# A minibinder against 7,8-dihydroneopterin aldolase

The target is 7,8-dihydroneopterin aldolase from Bacteroidota.

Target sequence: MFTIQLNKMFFYAYHGVHKEETIVGTNFEVSVSISFDANKRVEKLSDTINYVSVYEIVKLKFATPEKLLETLAQNIAAAIYLIDNRINNIKISIAKLNAPIVNFVGEIGVTFEENY

Starting binder: SEKEKLLEKEKELQEKIQELGEKIHRAYEENGGDDLKFLKKYKDSEDIKEYDRLQDEYAKAYFKRLAQ

Folding the sequences together gives this model.
């Protein structure tokens, strides 16, 4: 079993429920882990998951605002699964790096995991 | 200062990213909100390529400023 990781993808985007978040935008860090069974020795591109297509999906989803990070993560995972049915697990982590929370220093985020 | 120049560049890029993201979002909705159909149709579009370029430029400016 292999796990492909696209870690620490950075986007400026407008996800959120508050009006200021949808007007001003925030900085996001996204990580994706995809597990699959190769069933044989991996020697060519068709033997693995197309991680370029995975990245393209993440970019599309970040250009399309969502109110909840949970919804965004679920939508990303659903779209990724459609590209290759050899996938048996997807894990999505999304962090909002500069959350507008009074006296808060840190990151707020969600982690979504699904088995297939 | 270098920090001020980077902040100004970030604001300019933020505005461009917002405008282009809204354009892409409208196209996504006009295509019925179907992820794979939209991605297949618009994957290599000028708007998607520019959006990626703007995000890359913004990230470079942002992290360079944080390193000051």
């Amino acid at each position: 079993m292999f796990t492909i990781q696209l870690n620490k993808m950075f986007f400026y985007a407008y996800h959120g429920v508050h009006k200021e978040e949808t007007i001003v935008g925030t900085n996001f860090e996204v990580s994706v882990s995809i597990s699959f069974d190769a069933n044989k020795r991996v020697e060519k591109l068709s033997d693995t998951i197309n991680y370029v297509s995975v990245y393209e999906i993440v970019k599309l989803k970040f250009a399309t605002p969502e109110k909840l990070l949970e919804t965004l993560a679920q939508n990303i995972a659903a779209a990724i699964y459609l590209i290759d049915n050899r996938i048996n697990n997807i894990k999505i982590s999304i962090a909002k790096l500069n959350a507008p929370i009074v006296n808060f220093v840190g990151e707020i985020g969600v982690t979504f995991e699904e088995n297939y | 200062s270098e920090k001020e120049k980077l902040l100004e560049k970030e604001k300019e890029l933020q505005e461009k990213i917002q405008e282009l993201g809204e354009k892409i979002h409208r196209a996504y909705e006009e295509n019925g909100g179907d992820d794979l159909k939209f991605l297949k149709k618009y994957k290599d579009s000028e708007d998607i390529k520019e959006y990626d370029r703007l995000q890359d430029e913004y990230a470079k400016a942002y992290f360079k400023r944080l390193a000051q």

All structures and binding outcomes described here are computed, and none has been measured.

## Helix 1 and a salt bridge from helix 3

The first design combines p.Gln14His and p.Gly21Gln in binder helix 1 and is predicted to bind better than the starting sequence. His14 keeps the packing against target Tyr12 and the backbone hydrogen bond to target Tyr14, and adds a hydrogen bond to Tyr12. Where Gly21 only grazes target Ala63, Gln21 hydrogen-bonds to that residue's backbone and rests against both Ala63 and Pro65. Either mutation could account for the gain. This design becomes the parent, the best so far, on which new designs are built and against which they are judged.

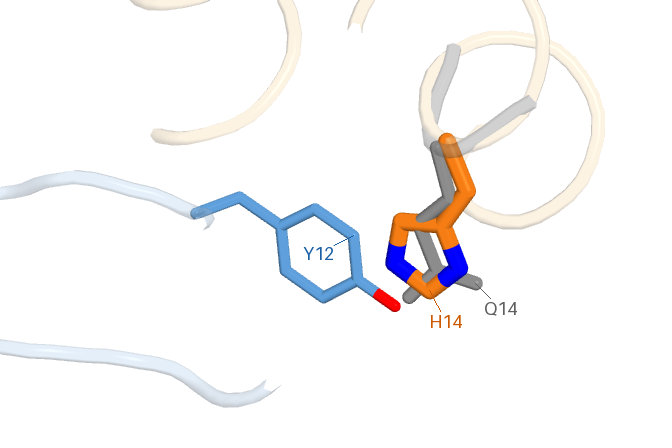
Binder mutation p.Gln14His beside target Tyr12, with the old side chain in gray, the new one in orange and the target in blue. Only one of the repeated predictions is pictured each time, with dashes for its possible hydrogen bonds; the text counts only contacts that most of the models share.

With p.Asp52Phe in helix 3, the design is expected to be a far weaker binder and is discarded. Asp52 lies against target Lys59 and forms a salt bridge with it, which an uncharged ring cannot do. Losing the ion pair is a plausible cause, but the variant cannot be placed reliably on the target, so its contacts are unknown.

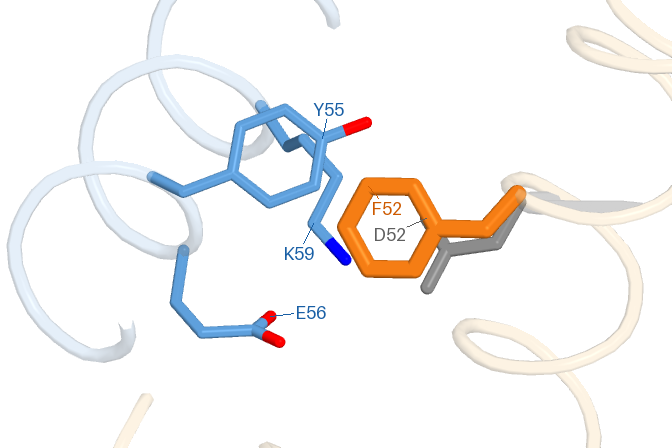
Mutation p.Asp52Phe, overlaid on the parent's pose, with target Tyr55, Glu56 and Lys59.

In helix 1, p.His25Arg leaves predicted binding about the same, and the parent is retained. Histidine and arginine both lean on target Thr64, so the longer, charged side chain finds no new partner.

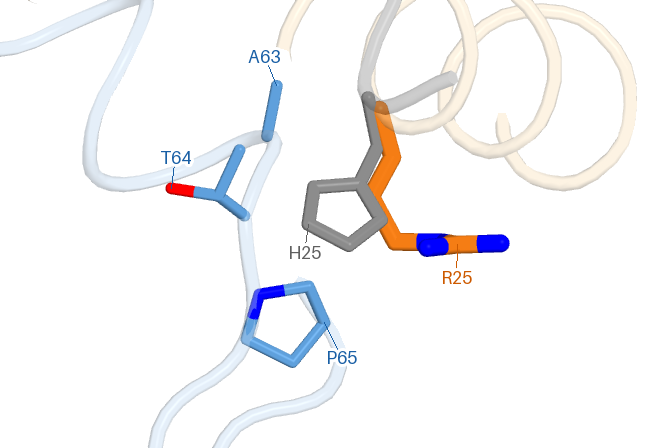
Mutation p.His25Arg with target Ala63, Thr64 and Pro65.

At the same position, p.His25Tyr outperforms the parent in silico and is carried forward. Tyr25 covers target Pro65 as well as Thr64, suggesting that a larger aromatic ring suits the nonpolar face of the proline. Elsewhere, binder Lys43 gains contact with target Glu56, and binder Gln55 with the surface of target Tyr12, which may also contribute.

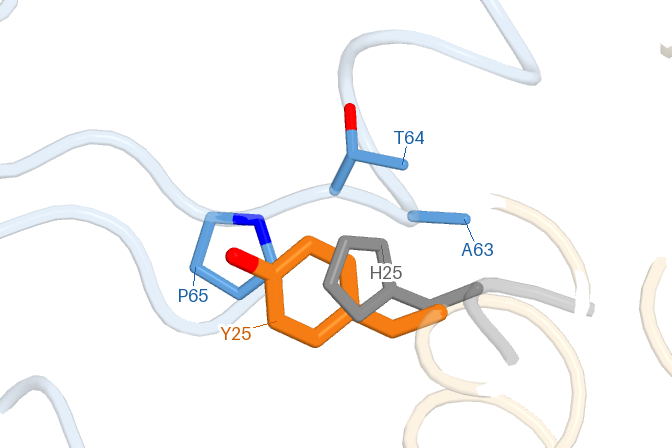
Mutation p.His25Tyr with target Ala63, Thr64 and Pro65.

## Around target Phe10, Tyr12 and Tyr14

The helix 3 mutation p.Tyr58Asn gives a design that is predicted to bind more tightly and becomes the parent. Tyr58 packs against target Phe10, Tyr12 and Asn27, whereas Asn58 keeps only the hydrogen bond that tyrosine makes to Asn27. Binder Tyr62 now reaches target Leu97 and hydrogen-bonds to target Asn98, and binder Gln18 gains a backbone hydrogen bond to target Tyr14, although binder Asp35 leaves target Ala79. The smaller residue may let its neighbours settle more favorably.

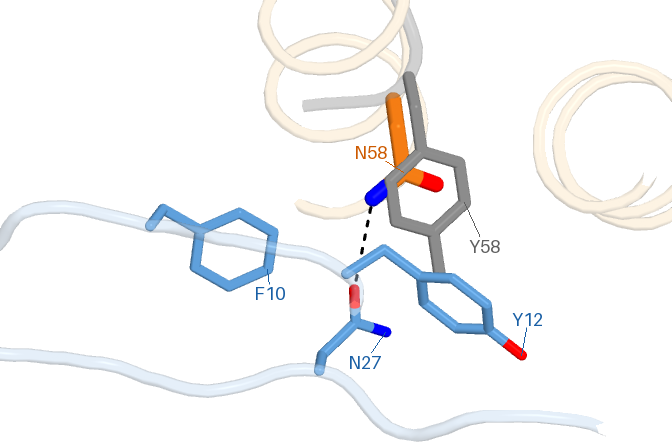
Mutation p.Tyr58Asn with target Phe10, Tyr12 and Asn27.

A design carrying p.Ile17Tyr in helix 1 is inferior by the score and is set aside. Both side chains contact target Tyr12, but binder Gln18 loses its hydrogen bond to the backbone of target Ile23. The bulkier ring may disturb the fit of the adjacent residue.

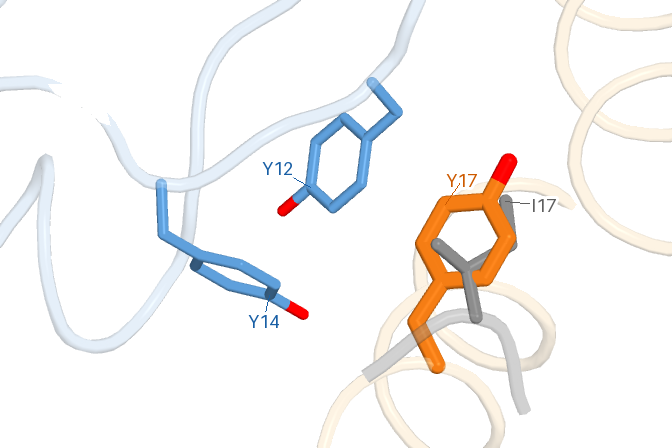
Mutation p.Ile17Tyr with target Tyr12 and Tyr14.

With p.His14Asn, the design is predicted to bind much worse, so histidine stays. Asn14 preserves the packing on target Tyr12 and the backbone bond to target Tyr14, but not the hydrogen bond to Tyr12. Binder Gln18 also loses its backbone bond to Tyr14. Polarity alone seems insufficient here, and the reach and shape of the imidazole probably matter.

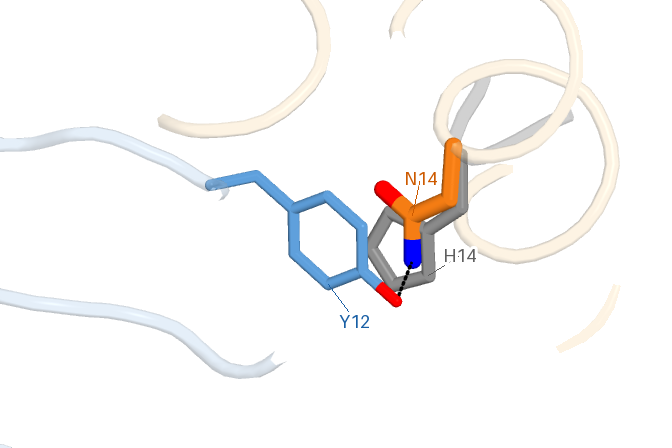
Mutation p.His14Asn with target Tyr12.

The p.Gln55Asn design, altered in helix 3, underperforms in silico and is dropped. Gln55 lies across target Phe11 and Tyr12 and hydrogen-bonds to the Tyr12 backbone, while asparagine, a methylene shorter, hardly reaches either. Binder Ile17 comes off target Tyr12, binder Gln18 loses its hydrogen bonds, and binder Asp52 approaches the like-charged target Glu56. New contacts, including a bond from binder Gln21 to the Tyr12 backbone, apparently fail to compensate.

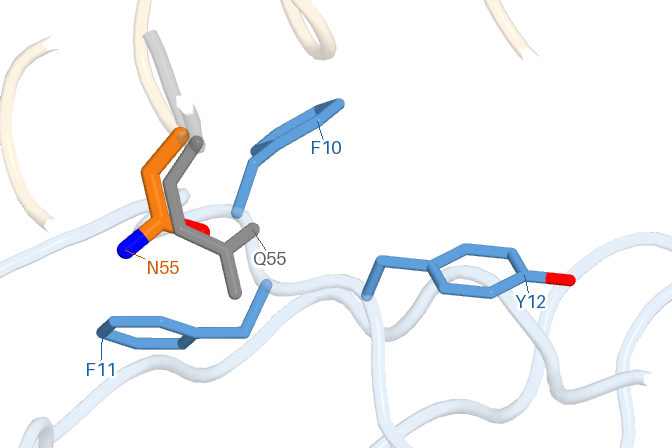
Mutation p.Gln55Asn with target Phe10, Phe11 and Tyr12.

Further along helix 3, p.Phe63Leu is level with the parent by the score and is not adopted. Leucine takes over the contact with target Phe10, although binder Tyr62 loses its own contact with that ring. An aliphatic side chain appears to serve about as well as an aromatic one.

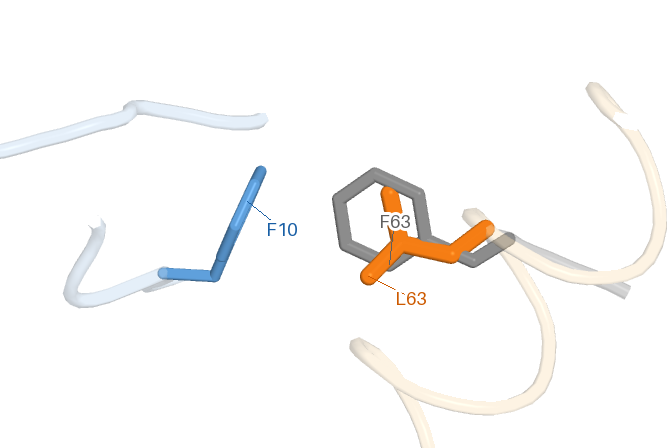
Mutation p.Phe63Leu with target Phe10.

Pairing p.His14Glu with p.Phe63Lys yields a design predicted to bind more weakly, and neither is kept. Glu14 still touches target Tyr12 but lacks histidine's hydrogen bonds to Tyr12 and Tyr14, and binder Gln18 loses its bonds to target Tyr14 and Ile23. Lys63, like phenylalanine, lies against target Phe10. The lost bonds point toward position 14, but the two effects cannot be separated.

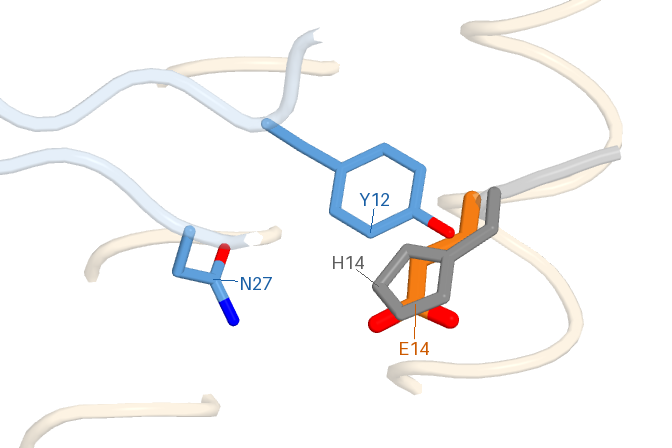
Mutation p.His14Glu with target Tyr12 and Asn27.

The design with p.Glu8Ala and p.Gln18Arg, both in helix 1, is expected to be a stronger binder and becomes the parent. Position 8 has no lasting contact with the target in either form. Arg18 retains glutamine's contacts with target Tyr14, adds packing against target Ile23, and hydrogen-bonds to the backbone of target Thr22 instead of Ile23. Meanwhile, binder Ile17 leaves target Tyr12, and binder Tyr62 loses its bond to target Asn98. Arginine's reach is a possible explanation, but so is alanine's preference for helices.

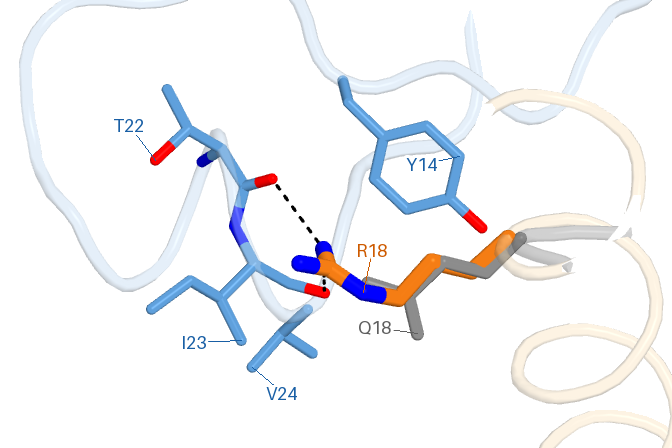
Mutation p.Gln18Arg with target Tyr14, Thr22, Ile23 and Val24.

Introducing p.Phe63Arg makes the design far inferior by the score, and phenylalanine remains. In place of the packing on target Phe10, Arg63 only skims that ring and target Lys8. Distant contacts go too: binder Arg18 loses its backbone bond to target Tyr14, and binder Gln21 and Tyr28 part from target Pro65 and Thr64, respectively. A guanidinium group probably fits poorly on a hydrophobic patch bordered by lysine.

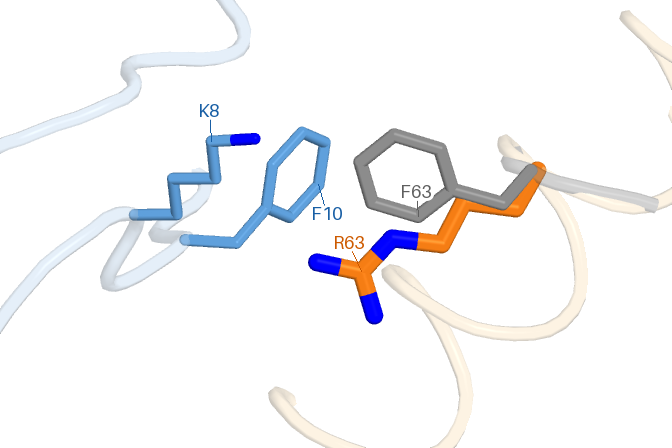
Mutation p.Phe63Arg with target Lys8 and Phe10.

## Along the target helix from Glu56 to Ala63

Together, p.Asp35Met in helix 2 and p.Lys43Asn in the following loop underperform badly in silico and are discarded. Asp35 touches target Leu60 and forms a salt bridge with target Lys61, whereas Met35 makes only nonpolar contacts, with target Ile57, Leu60 and Ala79. Asn43 hydrogen-bonds to target Glu56, against which lysine packs. The binder's Arg18, Gln21 and Tyr28 also lose contacts. Both mutations remove a charge complementary to the target, so either could be responsible.

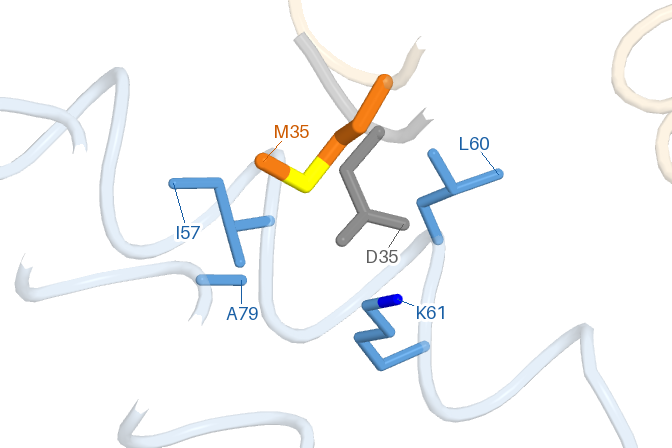
Mutation p.Asp35Met with target Ile57, Leu60, Lys61 and Ala79.

A design combining p.Gln21Trp in helix 1 with p.Tyr51Ile in helix 3 is predicted to bind far more weakly and is not kept. Trp21 spreads over target Phe11, Tyr12, Tyr14, Phe62 and Ala63, but gives up glutamine's bond to the Ala63 backbone and its contact with target Pro65. Ile51 has no stable partner, whereas Tyr51 rests on target Ala63. The binder shifts as a whole, suggesting that the added surface comes at the expense of the overall fit.

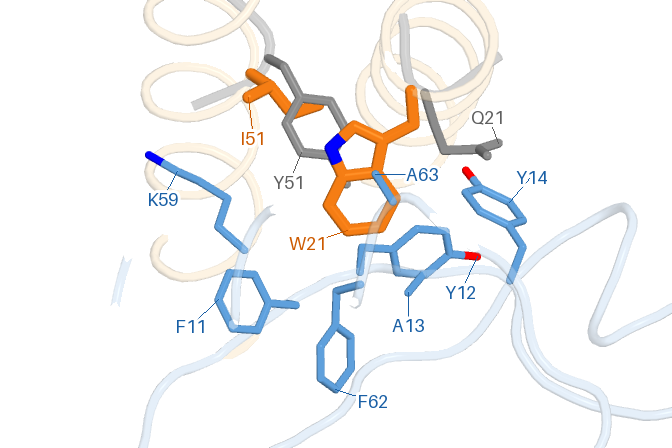
Mutations p.Gln21Trp and p.Tyr51Ile with target residues including Phe11, Tyr12, Tyr14, Phe62 and Ala63.

With p.Ile24Pro and p.Tyr28Ala in helix 1, a much weaker binder is expected, and the parent stands. Ile24 merely brushes target Ala63, and proline makes no lasting contact. Ala28 scarcely reaches target Leu60, whereas Tyr28 covers both Leu60 and Thr64. Binder Gln21 also loses its hold on target Ala63 and Pro65. Proline may distort the helix and alanine removes a broad packing surface, but their shares of the loss are unknown.

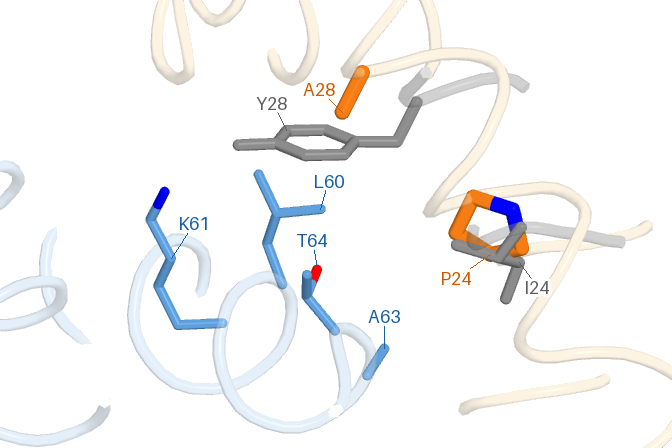
Mutations p.Tyr28Ala and p.Ile24Pro with target Leu60, Lys61, Ala63 and Thr64.

## The surfaces around target Ile23 and Leu60

The design bearing p.Arg18His and p.Leu36Lys is predicted to bind about as well as the parent, which is retained. His18 keeps arginine's packing on target Tyr14 and Ile23 and the backbone bond to Tyr14, while bonding to the backbone of target Ile23 rather than Thr22. In helix 2, Lys36 abandons leucine's contacts with target Ile57 and Leu82. That packing may be dispensable, unless the two mutations offset each other.

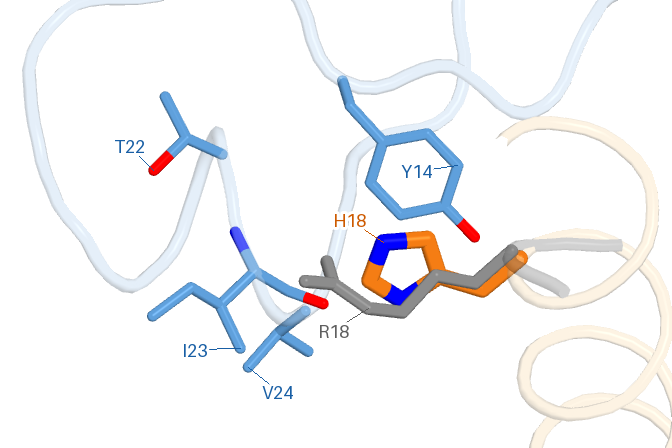
Mutation p.Arg18His with target Tyr14, Thr22, Ile23 and Val24.

Combining p.Arg18Val with p.Tyr28Arg gives a design predicted to bind far worse, and both are dropped. Val18 touches target Tyr12 and Ile23 but makes none of arginine's hydrogen bonds. Arg28 stays on target Leu60, loses Thr64 and brings a positive charge close to target Lys61. Binder His14 loses its hydrogen bonds as well, though binder Ile17 and Gln21 find new contacts. Charge repulsion and a disrupted polar network could both contribute.

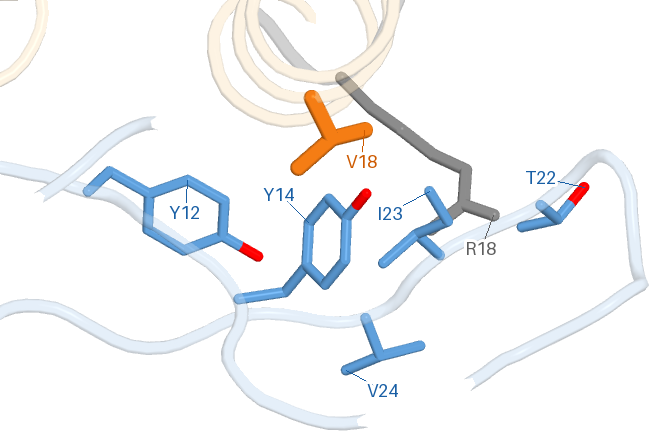
Mutation p.Arg18Val with target Tyr12, Tyr14, Thr22, Ile23 and Val24.

## The interface as a whole

The best design carries p.Glu8Ala, p.Gln14His, p.Gln18Arg, p.Gly21Gln, p.His25Tyr and p.Tyr58Asn. It is predicted to bind far better than the starting binder, and its interface is modelled with confidence.

Final binder: SEKEKLLAKEKELHEKIRELQEKIYRAYEENGGDDLKFLKKYKDSEDIKEYDRLQDENAKAYFKRLAQ

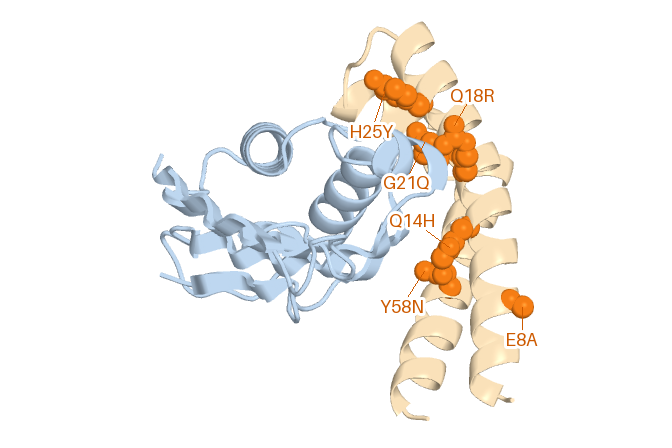
The final complex, with the target in pale blue, the binder in pale orange and the side chains that differ from the start as orange spheres.

Around target Tyr12 and Tyr14, the predictions favor side chains that both pack and hydrogen-bond: histidine at binder position 14, glutamine at 55, and arginine or perhaps histidine at 18. Over target Ala63, Thr64 and Pro65, they favor tyrosine at 25 and, on the evidence of paired mutations only, glutamine at 21 and tyrosines at 28 and 51. Binder Asp52 and, less certainly, Asp35 are worth keeping opposite target Lys59 and Lys61. Target Phe10 is best met by phenylalanine or leucine at binder position 63, and target Asn27 by a compact asparagine at 58.

The predictions discourage shortening binder positions 14 or 55 to asparagine, enlarging 17 to tyrosine and placing arginine at 63. Paired mutations also caution against proline within helix 1, tryptophan at 21 and a positive charge beside target Lys61. In these models, added hydrophobic surface does not make up for lost salt bridges and hydrogen bonds.